# Fitting a nanobody to a cupin protein

The target is a cupin type-2 domain-containing protein from Actinomycetota.

Target sequence: MEPQFVLFDDIRAFDLAPGVSGRPLFGEGAMLNLIEFEPGATVPSHSHEHEQLGMVLRGMQALVVDGVAHELEPFEGYVLPGGVEHSAYCGPEGALVLDVFRPVREDYRERWQVLASA

Starting nanobody sequence: QVQLQESGGGLVQAGGSLRLSCAASGFTGIILIRGWYRQAPGKEREFVAAIYASGRTAYADSVKGRFTISRDNAKNTVYLQMNSLKPEDTAVYYCAALILQNRRIDNYWGQGTQVTVSS

Here is the predicted structure of the unmutated complex.
Amino acid sequence: MEPQFVLFDDIRAFDLAPGVSGRPLFGEGAMLNLIEFEPGATVPSHSHEHEQLGMVLRGMQALVVDGVAHELEPFEGYVLPGGVEHSAYCGPEGALVLDVFRPVREDYRERWQVLASA
Amino acid sequence: QVQLQESGGGLVQAGGSLRLSCAASGFTGIILIRGWYRQAPGKEREFVAAIYASGRTAYADSVKGRFTISRDNAKNTVYLQMNSLKPEDTAVYYCAALILQNRRIDNYWGQGTQVTVSS
């Protein structure tokens, strides 16, 4: 894989959930996903094998783990080990969040590529 | 069933004050966010104020310094103290709650209460 240098605004977004979109950057061993929450949007409870790390860049995102909400302000971060069930919501003005997945979410690559038939 | 009951709306002169209340009932889980939104005739519904589970608050720029959101957890009630009211604040005010129950996060809305600010 050659080095890549990108402006995330140039990466096409894809839908993760109603009102939640992501702009992915795929590495070999890990990926970034720049996530935007529209006001009032949520992500349903789910789990995945991938380790998920992240940081809030704008607004407020909360993660719900074991029925407990963890509200995160800009530049606050988190680590979700693989297999941990979680859901998410945002504050009334939405959120911008950077997620990291290890290994790469190949399900996200497939969904993103299907929409990019250009 | 989750119910949100607003009260405290009415007619007030510019510069006056009103206090809105919203009581929540019929839920088994945790209220994650409680907030107020408003909709003036011919306009989209807009955010006014919110209080998070932590007790932290957020306000729309148009109301900062004039409106205060607060809560009484013993009564499952949220309040909006509206001071220095302007004719531009005239709208139907809606209470909203984001609630975690049954492993789901859903939004719930009240019926709305009219606030009219006369010049």

The site spans strands and loops. The target's Val64, Tyr89 and Pro92 offer nonpolar surface, while its Glu71, Glu73 and Glu93 carry negative charge. The binder meets it mainly through three loops, CDR1, CDR2 and CDR3. Numbering runs sequentially along each chain and follows no antibody scheme.

Every structure and every effect on binding described here comes from computation, not experiment. Each trial modifies the working design, the best so far, and is compared with it.

## Ile33→Leu and Ala50→Gly

Q: The binder's Ile33 (CDR1) rests against target Tyr89, and its Ala50 (CDR2) against target Pro92. Do Ile33→Leu and Ala50→Gly together reduce its hold?

A: Yes, the predicted hold is greatly reduced, and both are discarded. The complex cannot be modelled reliably. Moving a branch and removing a methyl group may loosen both contacts, but the effects cannot be separated.

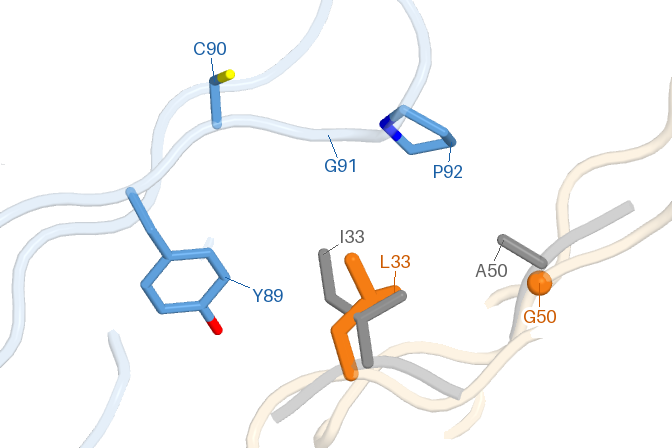
Ile33→Leu and Ala50→Gly near target Tyr89 and Pro92, with old side chains gray, new ones orange and target residues blue. Only one of the repeated predictions is pictured each time, with dashes for its possible hydrogen bonds; some don't hold up in repeat predictions, and the text doesn't count them.

## Ile105→Arg

Q: Ile105, in the binder's CDR3, touches target Thr42. Ile105→Arg would impair recognition: true?

A: True, predicted recognition is badly impaired, so isoleucine stays. No dependable binding arrangement emerges. A long, charged side chain may fit poorly where a compact, nonpolar one sat.

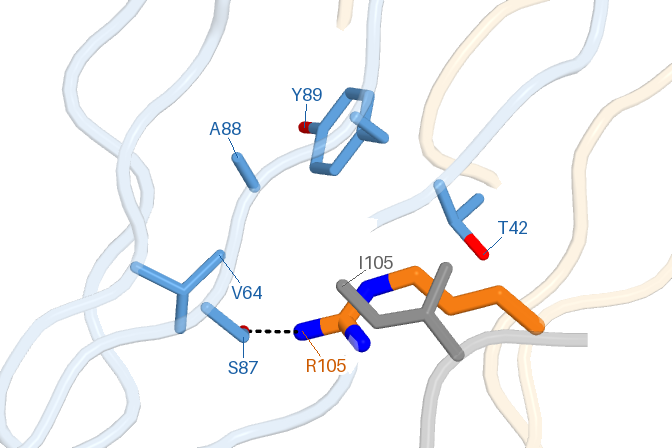
Ile105→Arg with target Thr42, Ser87 and Tyr89.

## Ala58→Leu

Q: Ala58, in the binder's CDR2, only grazes target Pro92. Gain, loss or no change from Ala58→Leu?

A: A predicted gain, and Leu58 joins the working design. Leucine lies against target Pro92 and Glu93, while the binder's framework residue Phe47 loses touch with Glu93. The larger side chain probably covers proline surface that alanine can scarcely reach.

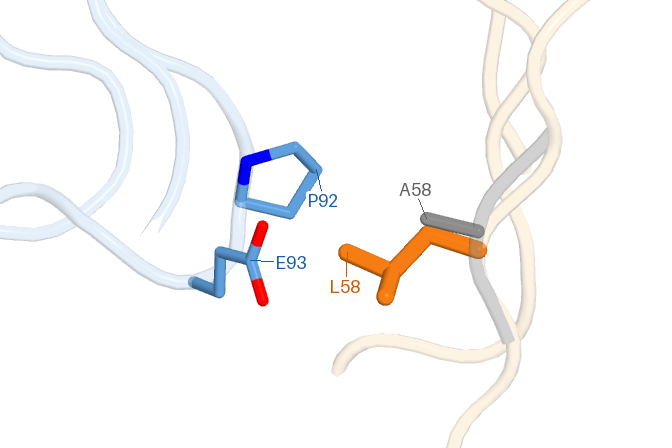
Ala58→Leu beside target Pro92 and Glu93.

## Ser54→Asp

Q: Ser54, in the binder's CDR2, hydrogen-bonds to target Glu71 through both backbone and side chain. Would Ser54→Asp make it bind any differently?

A: Yes, far more weakly by prediction, so serine remains. The variant's placement is uncertain. Aspartate likely fails because it replaces a hydrogen-bond donor with a negative charge facing the glutamate.

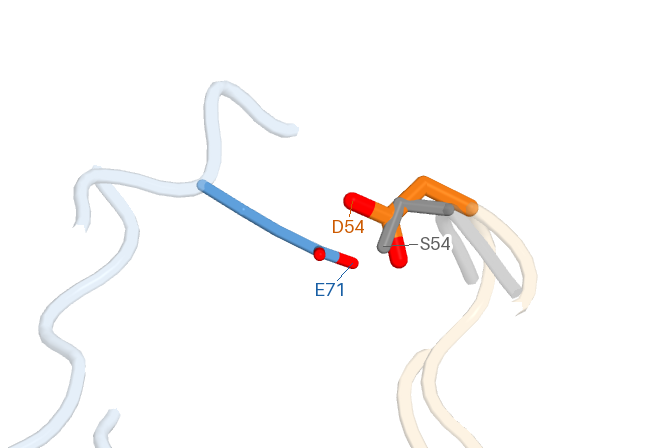
Ser54→Asp near target Glu71, with the variant laid onto the earlier design's pose.

## Leu58→Tyr and Leu100→Tyr

Q: The binder's Leu58 contacts target Pro92 and Glu93, and its Leu100 (CDR3) contacts target Gly67. Are Leu58→Tyr and Leu100→Tyr bad news for binding?

A: Yes, predicted binding weakens, and both leucines stay. Tyr58 keeps its neighbours and hydrogen-bonds to Glu93, while Tyr100 reaches target Val64 as well as Gly67. However, the binder's Ala50 leaves Pro92. Either ring's bulk might disturb the close fit.

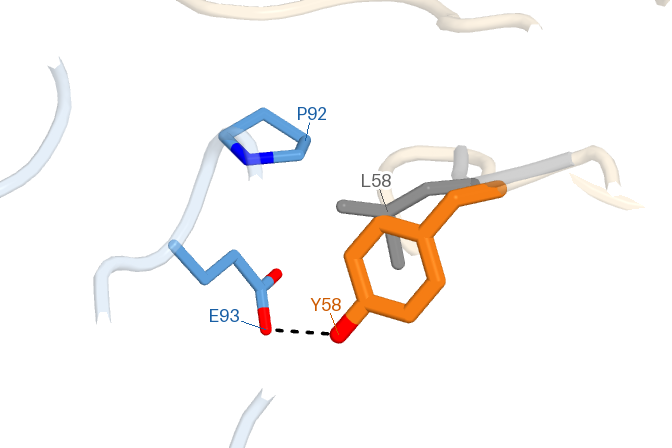
Leu58→Tyr beside target Pro92 and Glu93.

## Leu98→Glu

Q: Leu98, in the binder's CDR3, leans on target Tyr89. Does Leu98→Glu reduce the binder's hold?

A: Yes, the computed hold drops sharply, and leucine is retained. There is no trustworthy structure to inspect. A carboxylate is costly to take out of water, which probably makes it a poor replacement against the aromatic ring.

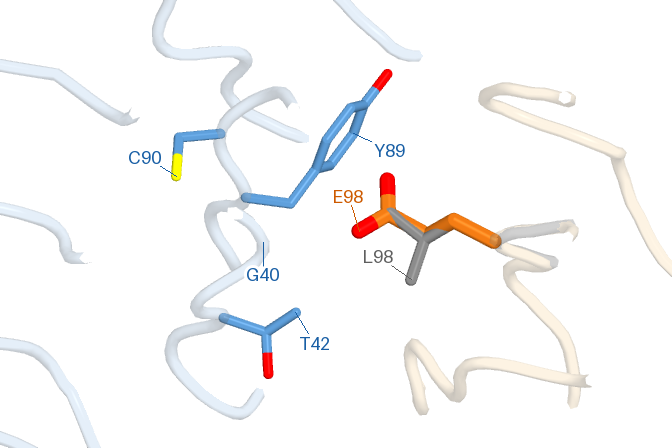
Leu98→Glu near target Thr42 and Tyr89, with the variant superimposed on the earlier design's pose.

## Leu32→Ile

Q: Leu32, in the binder's CDR1, also meets target Tyr89. Leu32→Ile would impair recognition: true?

A: True, modelled recognition suffers greatly, so Leu32 stays. Isoleucine still touches Tyr89, and the binder's Tyr52 gains a hydrogen bond to target Glu93. These contacts do not explain the loss.

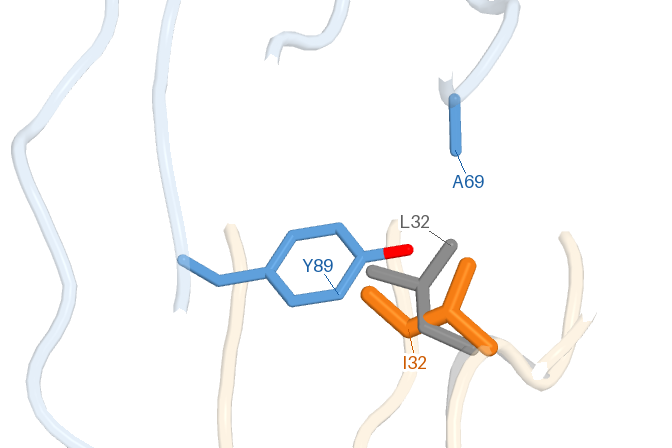
Leu32→Ile with target Ala69 and Tyr89.

## Ile33→Thr and Ser54→His

Q: The binder's Ile33 touches target Tyr89, and its Ser54 hydrogen-bonds to target Glu71. Gain, loss or no change from Ile33→Thr with Ser54→His?

A: A large predicted loss, and neither is kept. The binder cannot be placed with confidence. Threonine may weaken the nonpolar contact, and histidine may be too bulky to bond as serine does; either could be responsible.

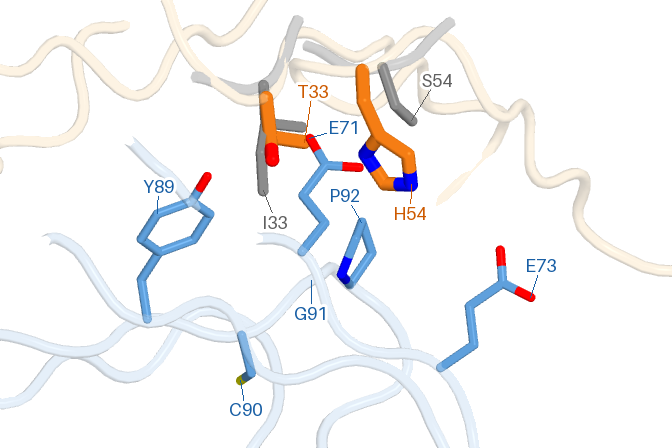
Ile33→Thr and Ser54→His near target Tyr89 and Glu71, with the variant laid onto the earlier design's pose.

## Leu32→Arg

Q: The binder's Leu32 sits against target Tyr89. Would Leu32→Arg change how it binds?

A: Yes, it is expected to bind more weakly, so leucine remains. Arginine touches target Ala69 and Tyr89, hydrogen-bonds to Tyr89 and forms a salt bridge with Glu71. Other binder residues gain contacts with target Val64, Pro92 and Glu93.

Yet Glu71 loses its contact with the binder's Tyr52 and its hydrogen bonds to the backbone of Ala53 and Ser54. Arginine seems to compete with CDR2 for the glutamate, displacing more valuable interactions than it supplies.

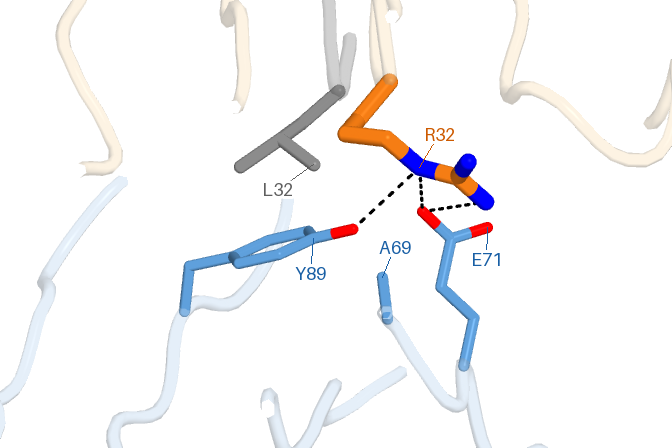
Leu32→Arg with target Ala69, Glu71 and Tyr89.

## Ile33→Thr and Leu98→Asp

Q: The binder's Ile33 and Leu98 both press against target Tyr89. Is combining Ile33→Thr with Leu98→Asp bad news?

A: Yes, very bad news for predicted binding, and the pair is dropped. The modelled complex is too uncertain to interpret. Together they probably make the ring's surroundings too polar, though neither can be singled out.

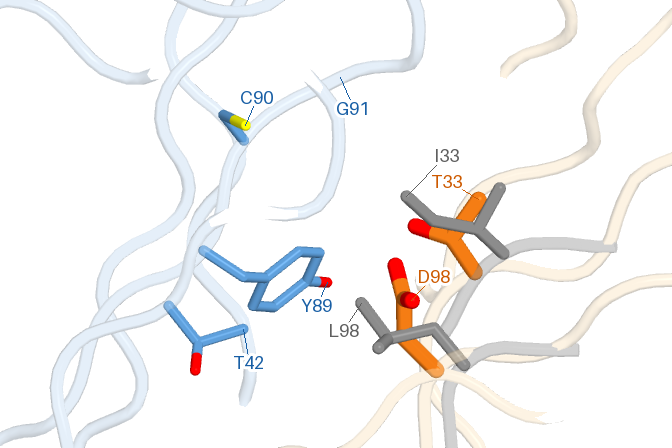
Ile33→Thr and Leu98→Asp near target Thr42 and Tyr89.

## Leu32→Ile and Arg103→Gly

Q: The binder's Leu32 contacts target Tyr89, and its Arg103 (CDR3) forms a salt bridge with target Glu85. Do Leu32→Ile and Arg103→Gly loosen its hold?

A: Yes, the predicted hold is reduced, leaving the working design unchanged. Ile32 still meets Tyr89, while Gly103 has no consistent partner. The loss is smaller than with Leu32→Ile alone, so the missing salt bridge need not be its cause.

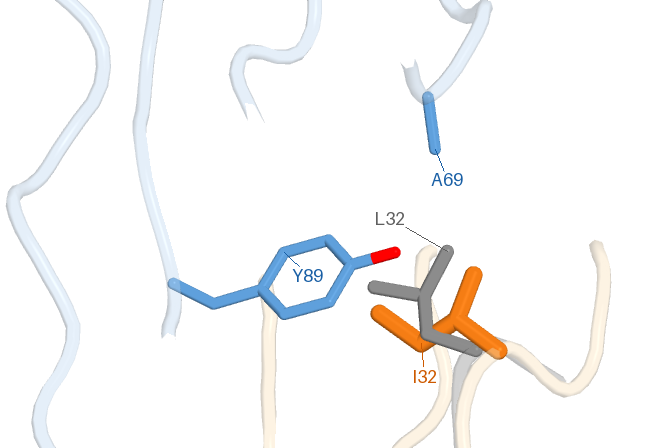
Leu32→Ile beside target Ala69 and Tyr89.

## Ile33→Leu and Ile105→Asn

Q: In the working design, Ile33 touches target Tyr89, and Ile105 touches both Thr42 and Tyr89. Ile33→Leu with Ile105→Asn would impair recognition: true?

A: True, computed recognition is impaired, and both isoleucines stay. Leu33 merely brushes target Cys90 and Gly91. Asn105 lies against target Thr42, makes a backbone hydrogen bond with it and also hydrogen-bonds to Ser87.

The binder's Ile30 and Leu32 gain contacts with target Gly67 and Val64 respectively, and Leu32 adds a backbone hydrogen bond with Tyr89. Both substituted positions lose their contact with Tyr89, however, which may outweigh these additions.

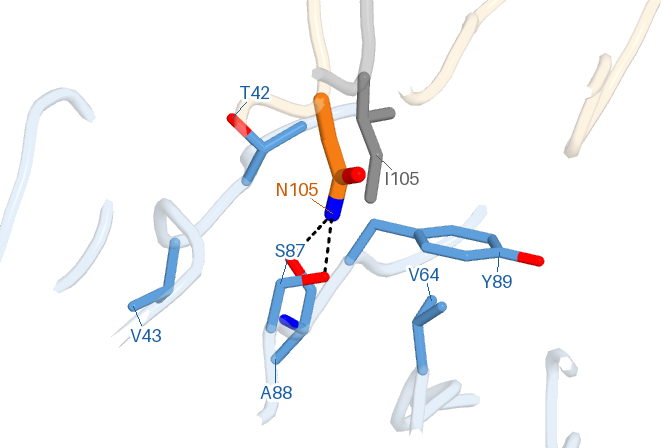
Ile105→Asn with target Thr42, Ser87 and Tyr89.

## Ile33→Ala

Q: Ile33→Ala shortens a binder side chain that rests on target Tyr89. Gain, loss or no change?

A: A large predicted loss, so Ile33 stays. Alanine makes no lasting contact. The binder's Ala50 leaves target Pro92, and its Tyr52 trades Gly91 and Pro92 for Tyr89, while its Ile30 and Leu32 pick up Gly67 and Val64. This rearrangement suggests that isoleucine helps seat the neighbouring loop too.

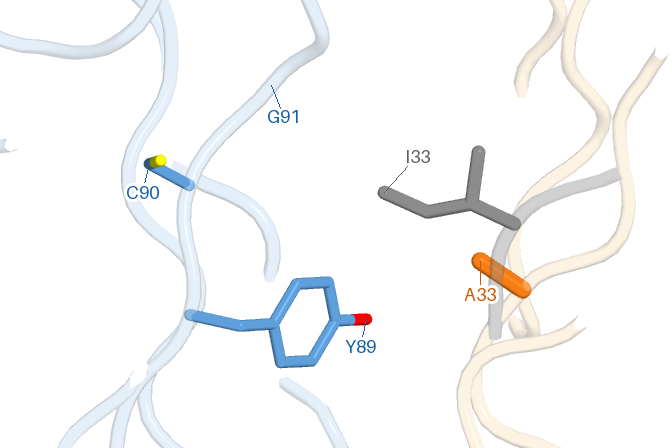
Ile33→Ala near target Tyr89, Cys90 and Gly91.

## Ile33→Tyr

Q: Ile33→Tyr places an aromatic ring where the binder's isoleucine meets target Tyr89. Would binding differ?

A: Yes, it is predicted to be much weaker, and the substitution is discarded. No convincing complex emerges. Tyrosine may be too large; taken with the alanine result, this suggests a space closely matched to isoleucine.

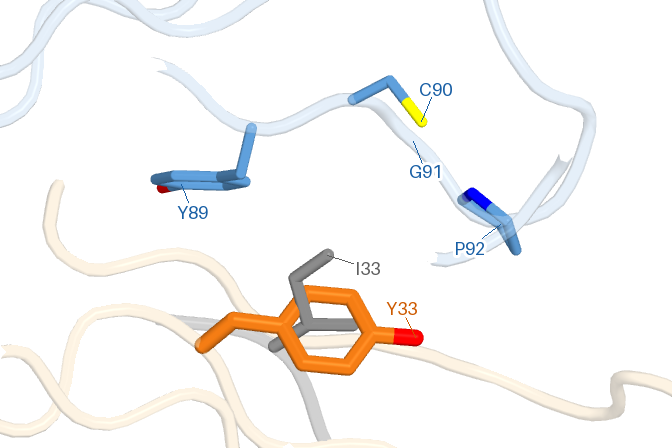
Ile33→Tyr near target Tyr89 and Pro92.

## Arg103→Gly

Q: The binder's Arg103 pairs with target Glu85. Is Arg103→Gly on its own bad news for binding?

A: No, the prediction is good news, and Gly103 joins Leu58 in the working design. The salt bridge disappears, and glycine only skims target Ser45, so direct contacts do not explain the gain. Perhaps the bridge is worth little in water and glycine lets CDR3 settle more comfortably.

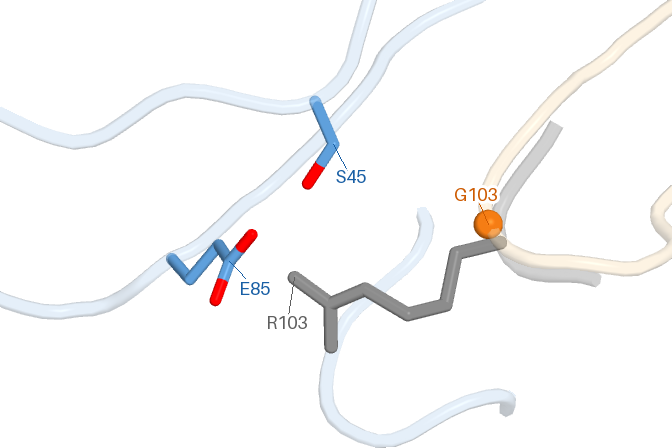
Arg103→Gly with target Ser45 and Glu85.

## Ile30→Thr and Ala53→Leu

Q: The binder's Ile30 (CDR1) lightly touches target Gly67, and the backbone of its Ala53 (CDR2) hydrogen-bonds to target Glu71. Do Ile30→Thr and Ala53→Leu reduce its hold?

A: No, the predicted hold becomes firmer, and both enter the working design. Thr30 has no regular target contact, and Leu53 preserves the backbone bond. The contacts reveal no clear cause, and neither substitution can take the credit alone.

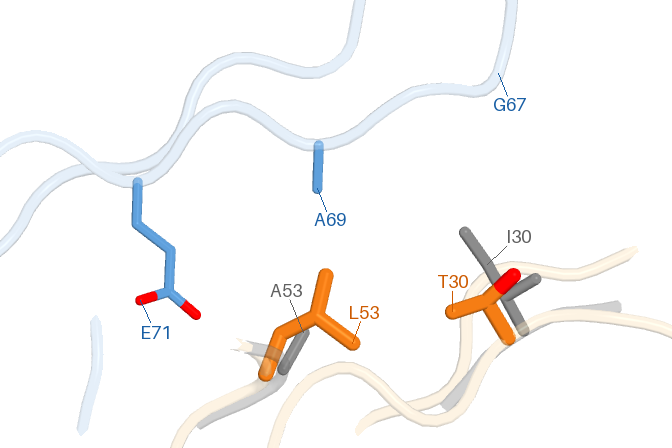
Ala53→Leu and Ile30→Thr with target Gly67, Ala69 and Glu71.

## Leu32→Tyr

Q: The binder's Leu32 still rests on target Tyr89. Leu32→Tyr would impair recognition: true?

A: True, predicted recognition is severely impaired, so leucine stays. Tyrosine reaches target Val64 and Ala69 as well as Tyr89, but the binder's Leu100 loses target Gly67. The ring may crowd CDR3. Since isoleucine and arginine also fare poorly, this position probably depends on leucine's particular shape.

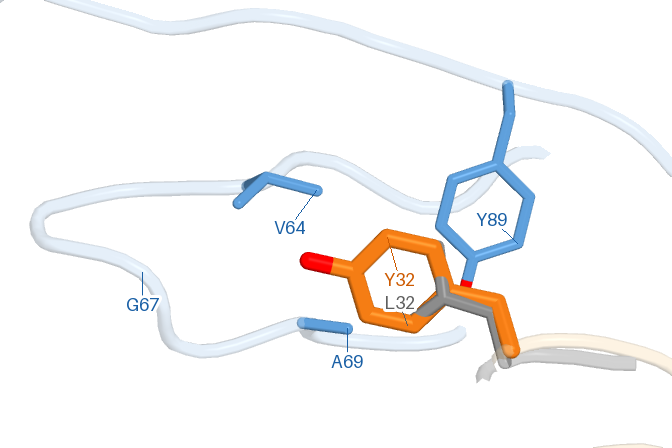
Leu32→Tyr among target Val64, Gly67, Ala69 and Tyr89.

## Leu53→Ser

Q: The binder's Leu53 hydrogen-bonds through its backbone to target Glu71. Gain, loss or no change from Leu53→Ser?

A: A predicted loss, and Leu53 is retained. Serine keeps the backbone bond and adds a side-chain hydrogen bond to Glu71, so the contacts do not account for the decline. The new bond may merely replace one with water, while leucine may support the loop's shape.

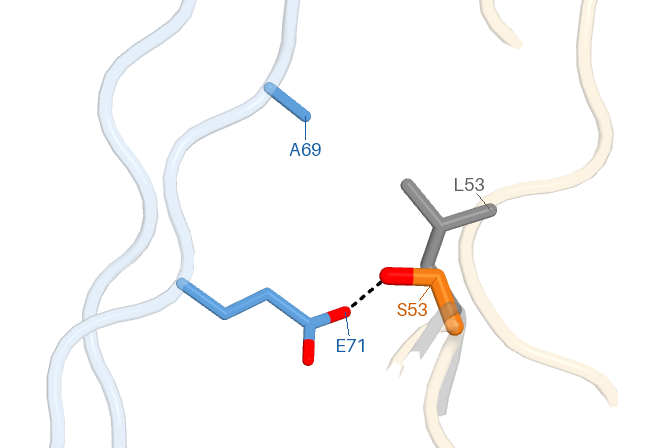
Leu53→Ser beside target Ala69 and Glu71.

## What this target wants from a binder

The best design carries Ile30→Thr, Ala53→Leu, Ala58→Leu and Arg103→Gly. It is predicted to bind far better than the starting nanobody, and its interface is modelled with confidence.

Final sequence: QVQLQESGGGLVQAGGSLRLSCAASGFTGTILIRGWYRQAPGKEREFVAAIYLSGRTLYADSVKGRFTISRDNAKNTVYLQMNSLKPEDTAVYYCAALILQNGRIDNYWGQGTQVTVSS

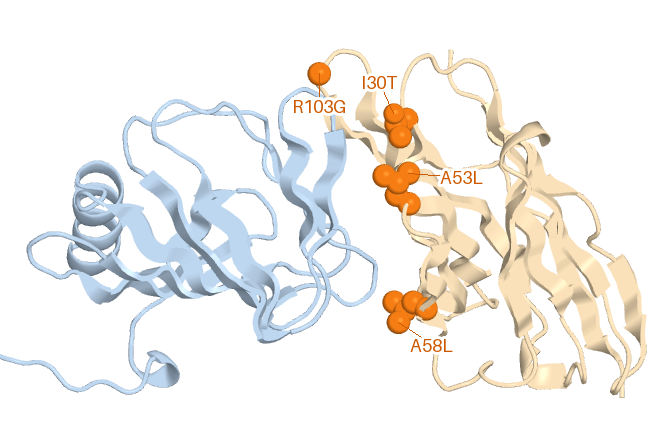
The whole final complex, with the target pale blue, the binder pale orange and side chains that differ from the start as orange spheres.

The predictions favor aliphatic side chains around target Tyr89, supplied by the binder's Leu32, Ile33, Leu98 and Ile105, with Leu100 covering target Val64 and Gly67. Shape appears to matter as well as oiliness, since even Leu32→Ile is costly. Around target Pro92, they favor a snug cluster of the binder's Phe47, Ala50, Tyr52 and Leu58, with leucine preferred to alanine at 58.

Target Glu71 is best served in these models by hydrogen bonds from the backbone of binder residues 53 and 54 and from the Ser54 hydroxyl, with leucine preferred to serine at 53. Target Glu93 takes a hydrogen bond from the binder's Tyr52 and a salt bridge from its Arg56. At binder position 103, glycine is favored over a salt-bridging arginine.

The predictions argue against charged or bulky aromatic replacements around target Tyr89, against shrinking the binder's Ile33, and against an acid facing target Glu71. They also caution against adding contacts at the expense of those already holding these patches.